# Editing a nanobody against the 3-phenylpropionate/trans-cinnamate dioxygenase ferredoxin subunit

Target sequence: MTAEDHPTEAPTDDEDNSGWVRIDEARTLDDESAIHLDIGRHEICLIRSLGRIHAIRDECTHGQVLLSEGDVESGYVECWLHGSRFDLDTGVPTGPPATEPVAVYPVRMTDDEIEVRLPTSDD

Starting nanobody, numbered sequentially along the chain: EVQLVESGGGLVQPGGSLRLSCAASGFTFNLFGMGWFRQAPGQEREFVALIVARDGSTDYEDSAKGRFTISRDNAKNTVYLQMNSLKPEDTGVYFCAARVRIPGTHKPATYWGQGTQVTVSS

Modelled complex:
């Protein structure tokens, strides 16, 4: 899943920024680290790696553990239970035991604020 | 310091039962998930059972489903594995594991006990 940011408009039309959520926790997240966030119904693994912020679904597709509990290593997160590794840009596992990608959410930075685009309830 | 101490292993005949215990100390027990893993000689350590801290939900590897039950007692800082209908292929060293996040960091780590031997043979 190699989705890029797909806003229909630049942020100058702020009333139509549907799905974008400000994530203040990103400001203090250490490099090569992850935290768990509950935003509405979404369980998000927020990750800083190689200086970039990533947002993925916080569930290993192989088991019932959180990827935020895993090990972040230079563009990948590894599930601690079975050792599945996921590419942070695409969500695709790099090998077994996981075979299914995890959802990856668009991230954008405006000034010193970081936002993540999450599906709305109507999608 | 994080410490995990397993007990309850032993020699048992096929079809028998064992109850493993893991006493935990050095961390806030009820905040972190706990699990059991096993290792047969010459094999990699494999997942057996997990109990999640958030809601107490459990997960098992396929061969353990219906035979093994993981539980935890937060008052005693202890996790258990009840193993019924044991088979020779259950033989191995059983390790208690905890995935603990050290305060002030975003990097959790896995801590292991020393293991307790389970041998299933006639």
């Amino acid at each position: 899943m190699t989705a890029e940011d797909h806003p229909t408009e630049a942020p100058t039309d702020d009333e139509d920024n549907s799905g974008w959520v400000r994530i203040d926790e990103a400001r203090t997240l250490d490099d090569e680290s992850a935290i768990h966030l509950d935003i509405g119904r979404h369980e998000i693994c927020l990750i800083r790696s190689l200086g970039r912020i990533h947002a993925i679904r916080d569930e290993c597709t192989h088991g019932q553990v959180l990827l935020s509990e895993g090990d972040v290593e230079s563009g990948y997160v590894e599930c601690w239970l079975h050792g599945s590794r996921f590419d942070l840009d695409t969500g695709v596992p790099t090998g077994p035991p996981a075979t299914e990608p995890v959802a990856v959410y668009p991230v954008r930075m405006t000034d010193d604020e970081i936002e993540v685009r999450l599906p709305t309830s109507d999608d | 310091e994080v410490q995990l101490v397993e007990s309850g292993g032993g020699l048992v005949q096929p079809g028998g039962s064992l109850r493993l215990s893991c006493a935990a100390s050095g961390f806030t027990f009820n905040l972190f998930g706990m699990g059991w893993f096993r290792q047969a000689p010459g094999q990699e350590r494999e997942f057996v059972a997990l109990i999640v801290a958030r809601d107490g939900s459990t997960d098992y590897e396929d061969s353990a489903k219906g035979r093994f039950t993981i539980s935890r007692d937060n008052a005693k800082n202890t996790v258990y594995l009840q193993m019924n209908s044991l088979k020779p292929e259950d033989t191995g060293v059983y390790f208690c594991a905890a995935r603990v996040r050290i305060p002030g960091t975003h990097k959790p780590a896995t801590y292991w006990g020393q293991g307790t031997q389970v041998t299933v043979s006639s």

Every structure here, like every gain, loss or neutral effect, is computed rather than measured.

## Candidate 1: p.Ser57Trp and p.Arg99Tyr

In the binder, CDR2 Ser57 grazes target Gln64. CDR3 Arg99 forms a salt bridge with target Asp71, hydrogen-bonds to the Glu69 backbone and rests against Glu69 and Trp80.

Predicted affinity decreases sharply, and the candidate cannot be placed reliably on the target. Tyrosine cannot form the salt bridge, a plausible cause, though the bulky tryptophan may contribute.

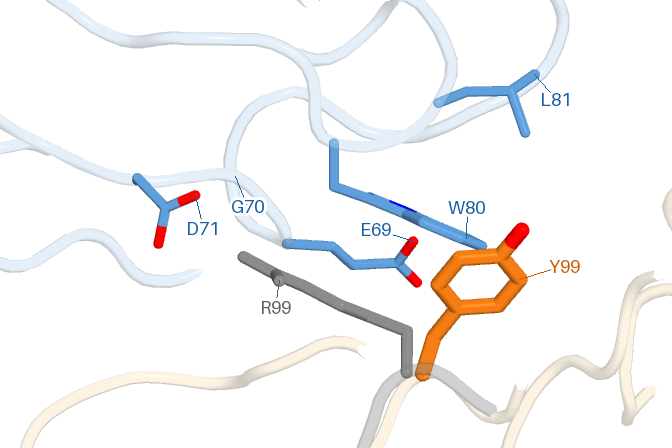
Binder p.Arg99Tyr is overlaid on the earlier pose, old side chain gray and new orange, with target Glu69, Asp71 and Trp80 in blue. Only one of the repeated predictions is pictured each time, with dashes for its possible hydrogen bonds; the text follows the consensus of the predictions, so the two can differ.

## Candidate 2: p.Pro108Ala and p.Thr110Ser

Both edits trim CDR3, where Pro108 lies against target Glu69 and Thr110 brushes target Trp80.

The pair is predicted to be damaging, and the binding geometry is uncertain. Losing proline's rigid ring or threonine's branching may loosen the loop.

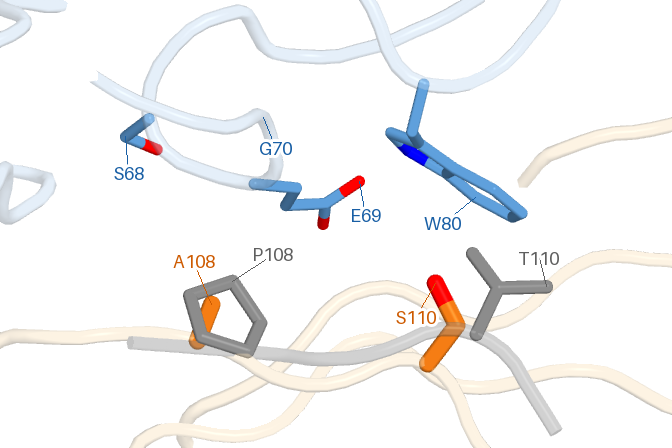
Binder p.Pro108Ala and p.Thr110Ser appear with target Glu69 and Trp80.

## Candidate 3: p.Val52Tyr and p.Arg101Tyr

CDR2 Val52 just reaches target Gln64, while CDR3 Arg101 hydrogen-bonds to the backbone of target Ser68.

A large decrease in predicted affinity follows, without a dependable model of the complex. Crowding at position 52 could be responsible, as could removing a positive charge near an acidic surface.

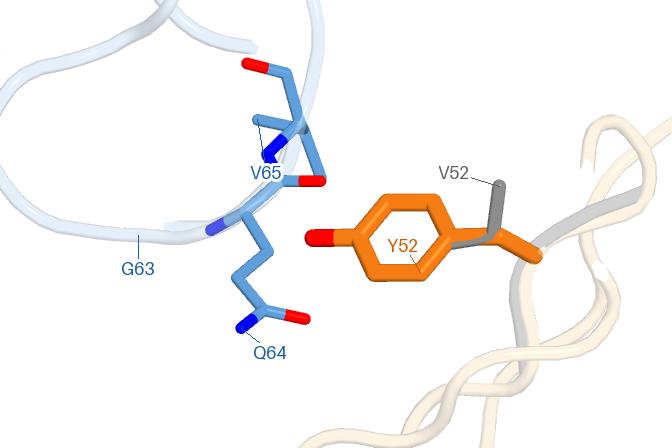
Binder p.Val52Tyr is overlaid on the earlier pose beside target Gly63, Gln64 and Val65.

## Candidate 4: p.Val52Ile and p.Asp59Glu

Each edit adds a carbon in CDR2. Binder Val52 and Asp59 both skim target Gln64, and Asp59 also skims Gly63.

Predicted affinity decreases. There may be little room for larger side chains here, but the pose is too uncertain to tell.

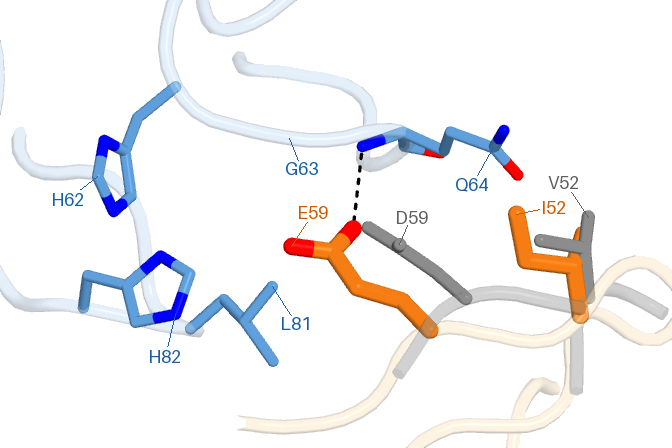
Binder p.Val52Ile and p.Asp59Glu are shown with target Gly63, Gln64 and His82.

## Candidate 5: p.Asp59Ser and p.His106Thr

Binder Asp59 has only marginal contact with target Gly63 and Gln64. CDR3 His106 nestles against target Leu29, Ser33 and Ile35 and hydrogen-bonds to the Asp30 backbone.

This combination is predicted to be damaging and yields no trustworthy pose. Short, branched threonine may fit histidine's site poorly, although its effect is not isolated. The starting sequence remains the best design so far.

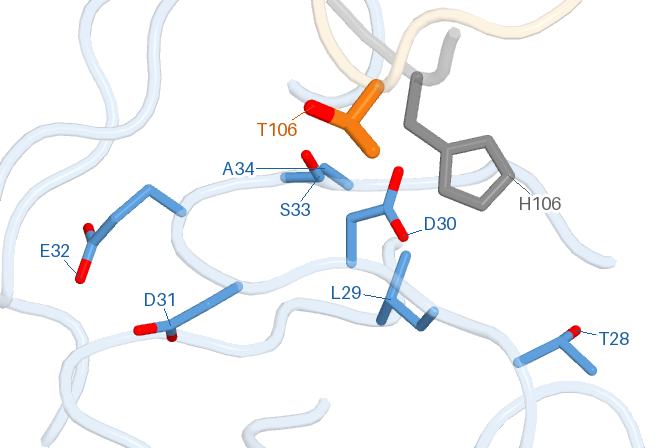
Binder p.His106Thr is overlaid on the earlier pose near target Leu29, Asp30 and Ser33.

## Candidate 6: p.His106Gln and p.Pro108Ser

Binder His106 occupies the target patch around Leu29, Asp30 and Ile35, and binder Pro108 leans on target Glu69.

Predicted affinity increases, and both edits are carried forward. Gln106 hydrogen-bonds to the backbones of target Thr28 and Asp30 while contacting Leu29, Asp30 and Ile35. Ser108 still meets Glu69. Elsewhere, packing is lost between binder Phe37 and target Leu81, and between binder Lys107 and target Glu32. A flexible amide may suit this exposed backbone, but serine could equally account for the gain.

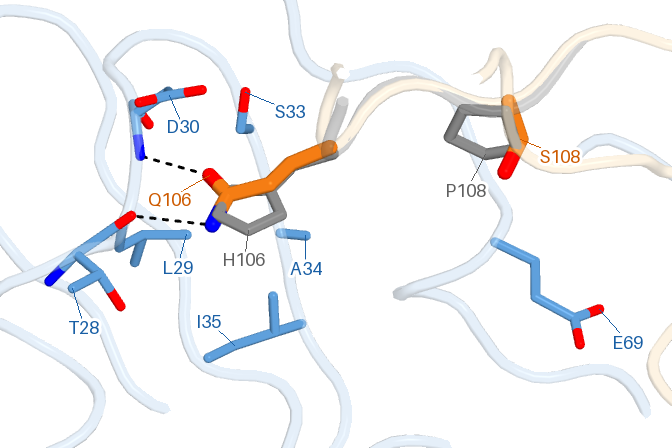
Binder p.His106Gln and p.Pro108Ser appear with target Thr28, Asp30, Ile35 and Glu69.

## Candidate 7: p.Phe29Ser

Binder Phe29, in CDR1, makes no persistent contact with the target.

The edit is predicted to be strongly advantageous and joins the best design so far. Ser29 has no lasting contact either, but binder Phe32 now rests against target Glu69, and binder Arg99 shifts its packing from Glu69 to Gly70. The benefit is probably indirect: removing the large ring may let CDR1 settle differently beside CDR3.

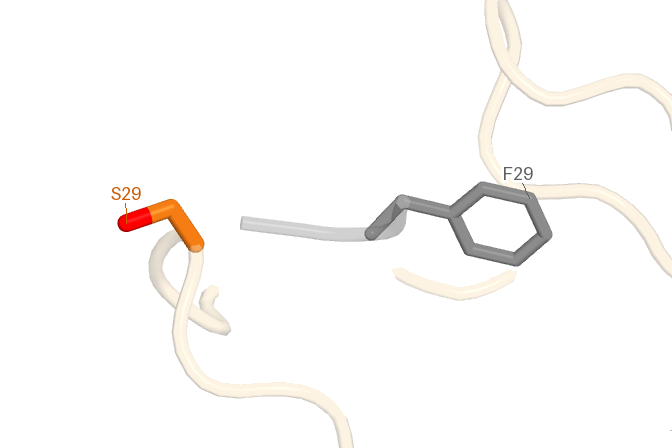
Binder p.Phe29Ser is shown with the old binder overlaid on the new pose and no target residue near enough to draw.

## Candidate 8: p.Asp59Thr and p.Gln106Asp

Binder Asp59 grazes target Gln64, and binder Gln106 bonds to the target backbone at Thr28 and Asp30.

The pair is predicted to be tolerated, with no clear gain, and is not kept. Thr59 hydrogen-bonds to Gln64, and binder Lys107 bonds to the target Asp31 backbone. Asp106 retains the packing and still bonds to Asp30, but loses Thr28 and brings its negative charge close to that of Asp30. Repulsion may offset the new bonds.

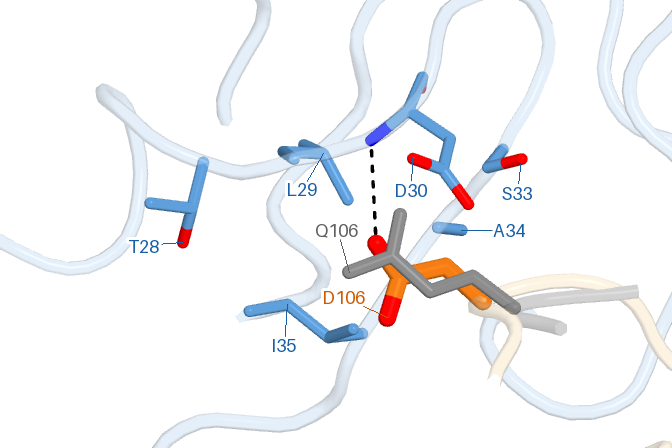
Binder p.Gln106Asp is shown with target Thr28, Leu29, Asp30 and Ile35.

## Candidate 9: p.Phe32Leu and p.Arg99Glu

CDR1 Phe32 lies against target Glu69. Binder Arg99 pairs with target Asp71, bonds to the Glu69 and Gly70 backbones, and contacts Gly70 and Trp80.

Predicted affinity decreases steeply, and the pose moves. Leu32 touches Glu69 and Trp80, but Glu99 keeps only Trp80. Binder Gln106 trades target Thr28 and Leu29 for Ser33 and Ala34, and binder Phe47 loses target Leu81. Charge reversal among acidic residues is the likeliest cause, though the leucine may share the blame.

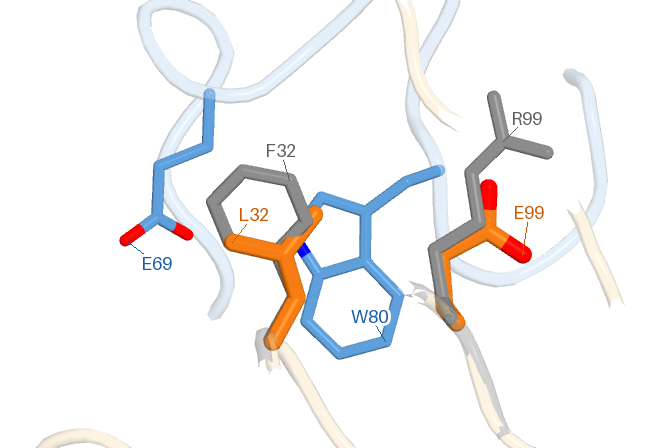
Binder p.Phe32Leu and p.Arg99Glu appear with target Glu69 and Trp80, the old binder overlaid on the new pose.

## Candidate 10: p.Gln106Trp and p.Lys107Tyr

These CDR3 neighbors both hydrogen-bond to target backbone: Gln106 at Thr28 and Asp30, Lys107 at Glu32.

The aromatic pair is predicted to be damaging. Trp106 covers target Leu29, Asp30 and Ile35 without glutamine's hydrogen bonds. Tyr107 contacts target Asp30 and Ser33 and bonds to the Asp31 backbone. Added bulk apparently cannot make up for the lost bonds or positive charge.

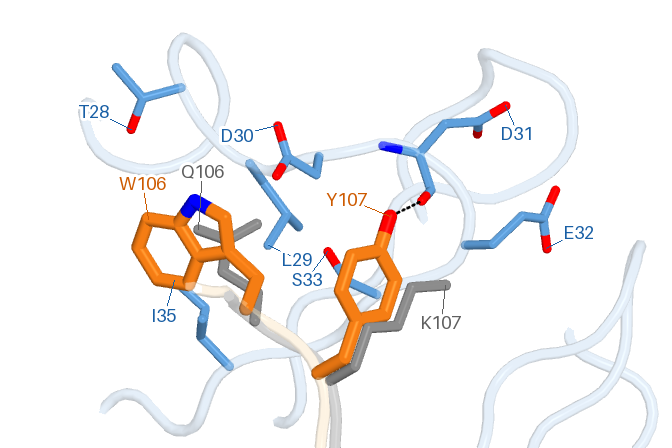
Binder p.Gln106Trp and p.Lys107Tyr are drawn with target Asp30, Asp31, Glu32 and Ile35.

## Candidate 11: p.Asn30Gly

Binder Asn30 sits in CDR1 with no regular partner on the target.

Predicted affinity is essentially unchanged, and the edit is left out. Glycine finds no partner either, suggesting that this side chain matters little to the interface.

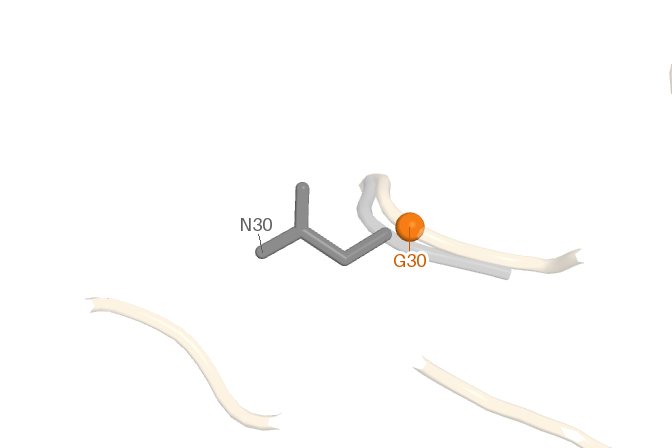
Binder p.Asn30Gly is shown with no target residue close enough to draw.

## Candidate 12: p.Gln106His

This edit restores the starting residue at binder position 106, where glutamine bonds to the target's Thr28 and Asp30 backbones.

The reversion is predicted to be tolerated, with little difference, so glutamine stays. Histidine keeps the same packing partners and bonds to both the backbone and side chain of Asp30, while binder Arg101 gains a bond to the target Ala34 backbone. Candidate 6 may therefore owe more to Ser108, although the background has since changed.

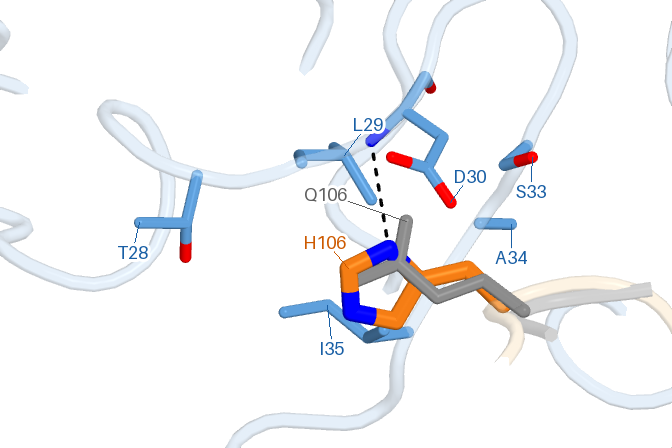
Binder p.Gln106His appears with target Thr28, Leu29, Asp30 and Ile35.

## Candidate 13: p.Arg99Tyr

Here binder Arg99 changes alone. It engages the target's Asp71 carboxylate, Trp80 ring, and Glu69 and Gly70 backbones.

Predicted affinity decreases greatly, and no convincing pose emerges. This edit is thus sufficient for a loss like that of candidate 1. A neutral ring presumably cannot replace arginine's combination of charge, reach and hydrogen-bond donors.

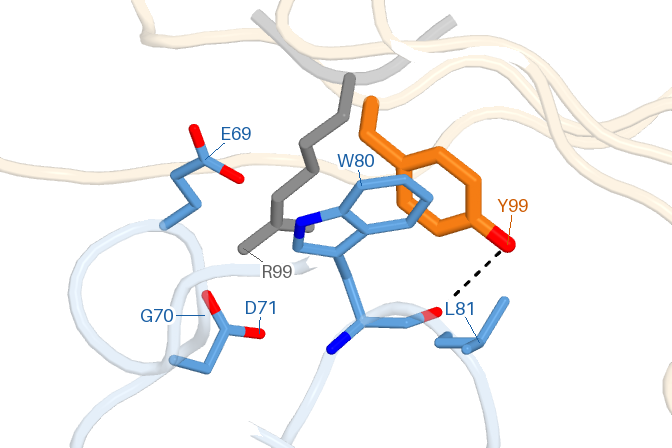
Binder p.Arg99Tyr is shown with target Glu69, Gly70, Asp71 and Trp80.

## Candidate 14: p.Gly33Ile and p.Asp59Gly

CDR1 Gly33 lightly touches target Trp80, as CDR2 Asp59 does target Gln64.

Together the edits are predicted to be severely damaging. Yet Ile33 presses against target Val65 and Trp80, the Gly59 backbone bonds to Gln64, and binder Phe37 and Thr110 gain contact with Trp80. Binder Ser57 does lose its hydrogen bond to Gln64, but the contacts do not readily explain so large a drop. Crowding at position 33 or a looser CDR2 might.

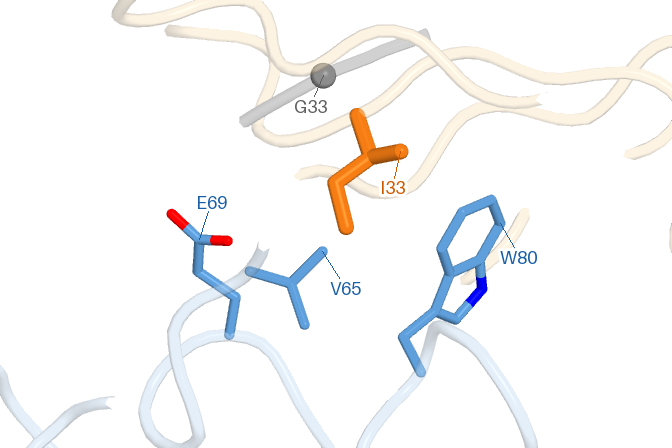
Binder p.Gly33Ile is drawn beside target Val65, Glu69 and Trp80.

## Candidate 15: p.Phe32Asn and p.Arg99Lys

Binder Phe32 rests on target Glu69, next to where binder Arg99 meets the target backbone and Asp71.

There is a large decrease in predicted affinity, and the binder's placement is unresolved. Keeping the positive charge is not enough in this pair. Lysine may lack the reach and bonding geometry of arginine, or the missing phenyl ring may matter.

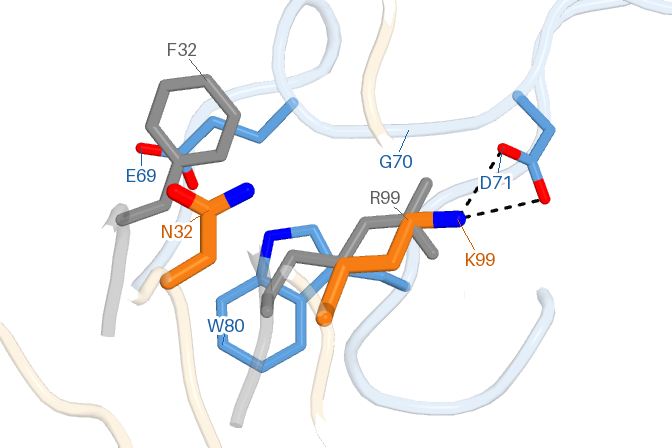
Binder p.Phe32Asn and p.Arg99Lys appear with target Glu69, Asp71 and Trp80.

## Candidate 16: p.Leu50Val and p.Ser57Lys

In CDR2, Leu50 sits against target Trp80 and Leu81, and Ser57 hydrogen-bonds to target Gln64.

Predicted affinity holds roughly level, and neither edit is adopted. Val50 keeps both hydrophobic partners, whereas Lys57 only brushes Gln64. A smaller aliphatic residue seems adequate at 50, and the serine's bond appears dispensable in this combination.

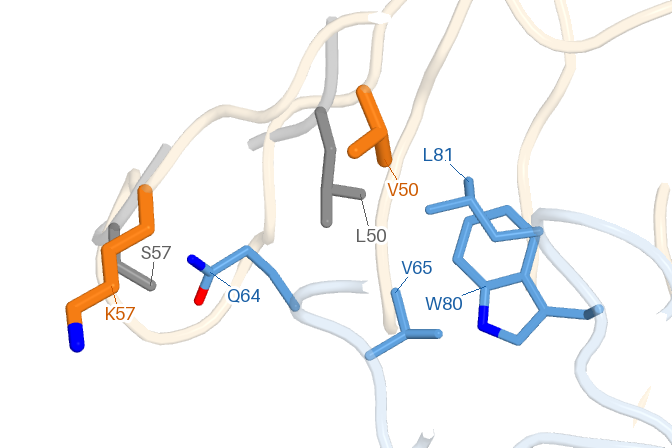
Binder p.Leu50Val and p.Ser57Lys are shown with target Gln64, Trp80 and Leu81.

## Candidate 17: p.Gln106Tyr and p.Lys107Asn

Binder Gln106 holds the target backbone at Thr28 and Asp30, and binder Lys107 holds it at Glu32.

Predicted affinity decreases. Tyr106 spreads over target Leu29, Asp30, Ser33 and Ile35, and Asn107 bonds to Ser33, but the backbone bonds disappear. As in candidate 10, a large aromatic arrives as lysine leaves an acidic stretch, so either change could be responsible.

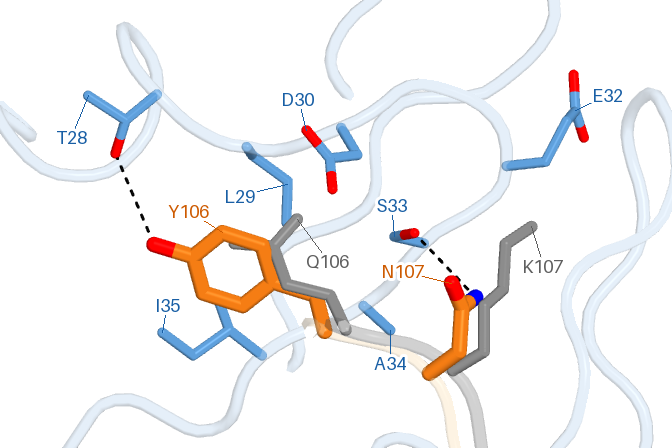
Binder p.Gln106Tyr and p.Lys107Asn are drawn with target Asp30, Glu32, Ser33 and Ile35.

## Candidate 18: p.Ser108Thr

In the best design so far, CDR3 Ser108 only skims target Glu69, Gly70 and Asp71.

Threonine is predicted to be tolerated without clear benefit, so serine stays. Thr108 lies against Glu69 and bonds to the Glu69 and Gly70 backbones, while binder Lys107 bonds to the target Asp31 backbone. These hydrogen bonds may merely replace ones made with water.

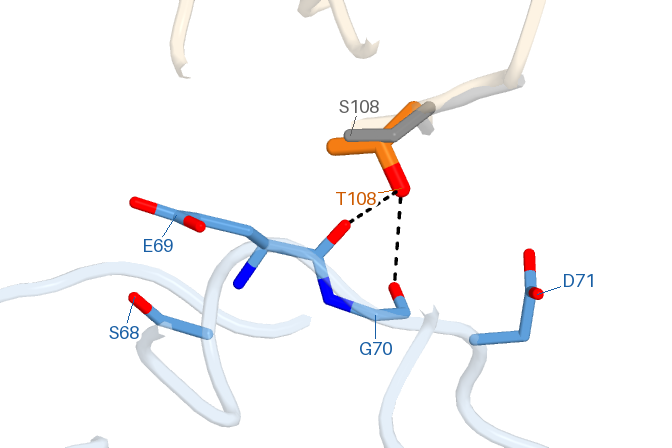
Binder p.Ser108Thr appears with target Glu69, Gly70 and Asp71.

## The design with p.Phe29Ser, p.His106Gln and p.Pro108Ser

Candidate 7 is the best overall. Its predicted affinity is far above that of the start, and its interface is modelled with moderate confidence.

Final sequence: EVQLVESGGGLVQPGGSLRLSCAASGFTSNLFGMGWFRQAPGQEREFVALIVARDGSTDYEDSAKGRFTISRDNAKNTVYLQMNSLKPEDTGVYFCAARVRIPGTQKSATYWGQGTQVTVSS

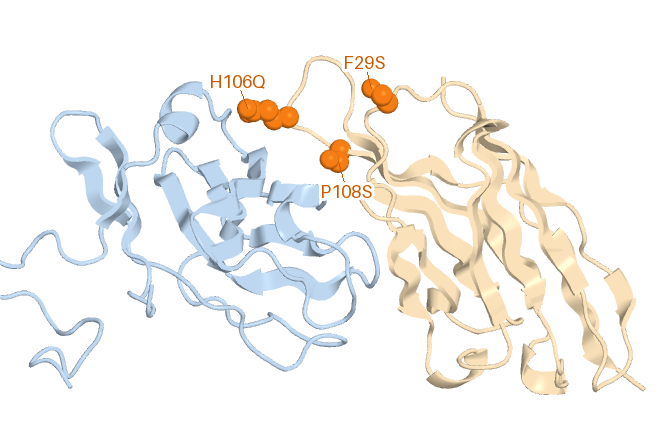
The whole complex shows the target in pale blue and the binder in pale orange, with side chains changed from the start as orange spheres.

## What the predictions favor

The clearest preference is for arginine at binder position 99, which combines a salt bridge to target Asp71, backbone bonds at Glu69 and Gly70, and packing against Trp80. Every candidate replacing it loses much predicted affinity, though only tyrosine is tested alone.

Around it, the modelled interface uses hydrophobic binder residues: Phe32 against target Glu69, framework Phe47 against Leu81 and His82, and leucine or valine at 50 against Trp80 and Leu81. Binder Ser57 and the Thr58 backbone add hydrogen bonds to target Gln64.

At binder position 106, the predictions favor a medium-sized polar residue, such as glutamine or histidine, that contacts target Leu29 and Ile35 while bonding to the Asp30 backbone. Beside it they favor Lys107, which reaches the target Glu32 backbone, and serine or threonine at 108. Away from the target, serine is strongly preferred to phenylalanine at binder position 29.

Paired edits argue, less firmly, against enlarging binder Gly33 or Val52, and against placing tryptophan or tyrosine at 106 while removing Lys107. Extra contacts alone are a poor reason to keep an edit, since several candidates gain them with no increase in predicted affinity.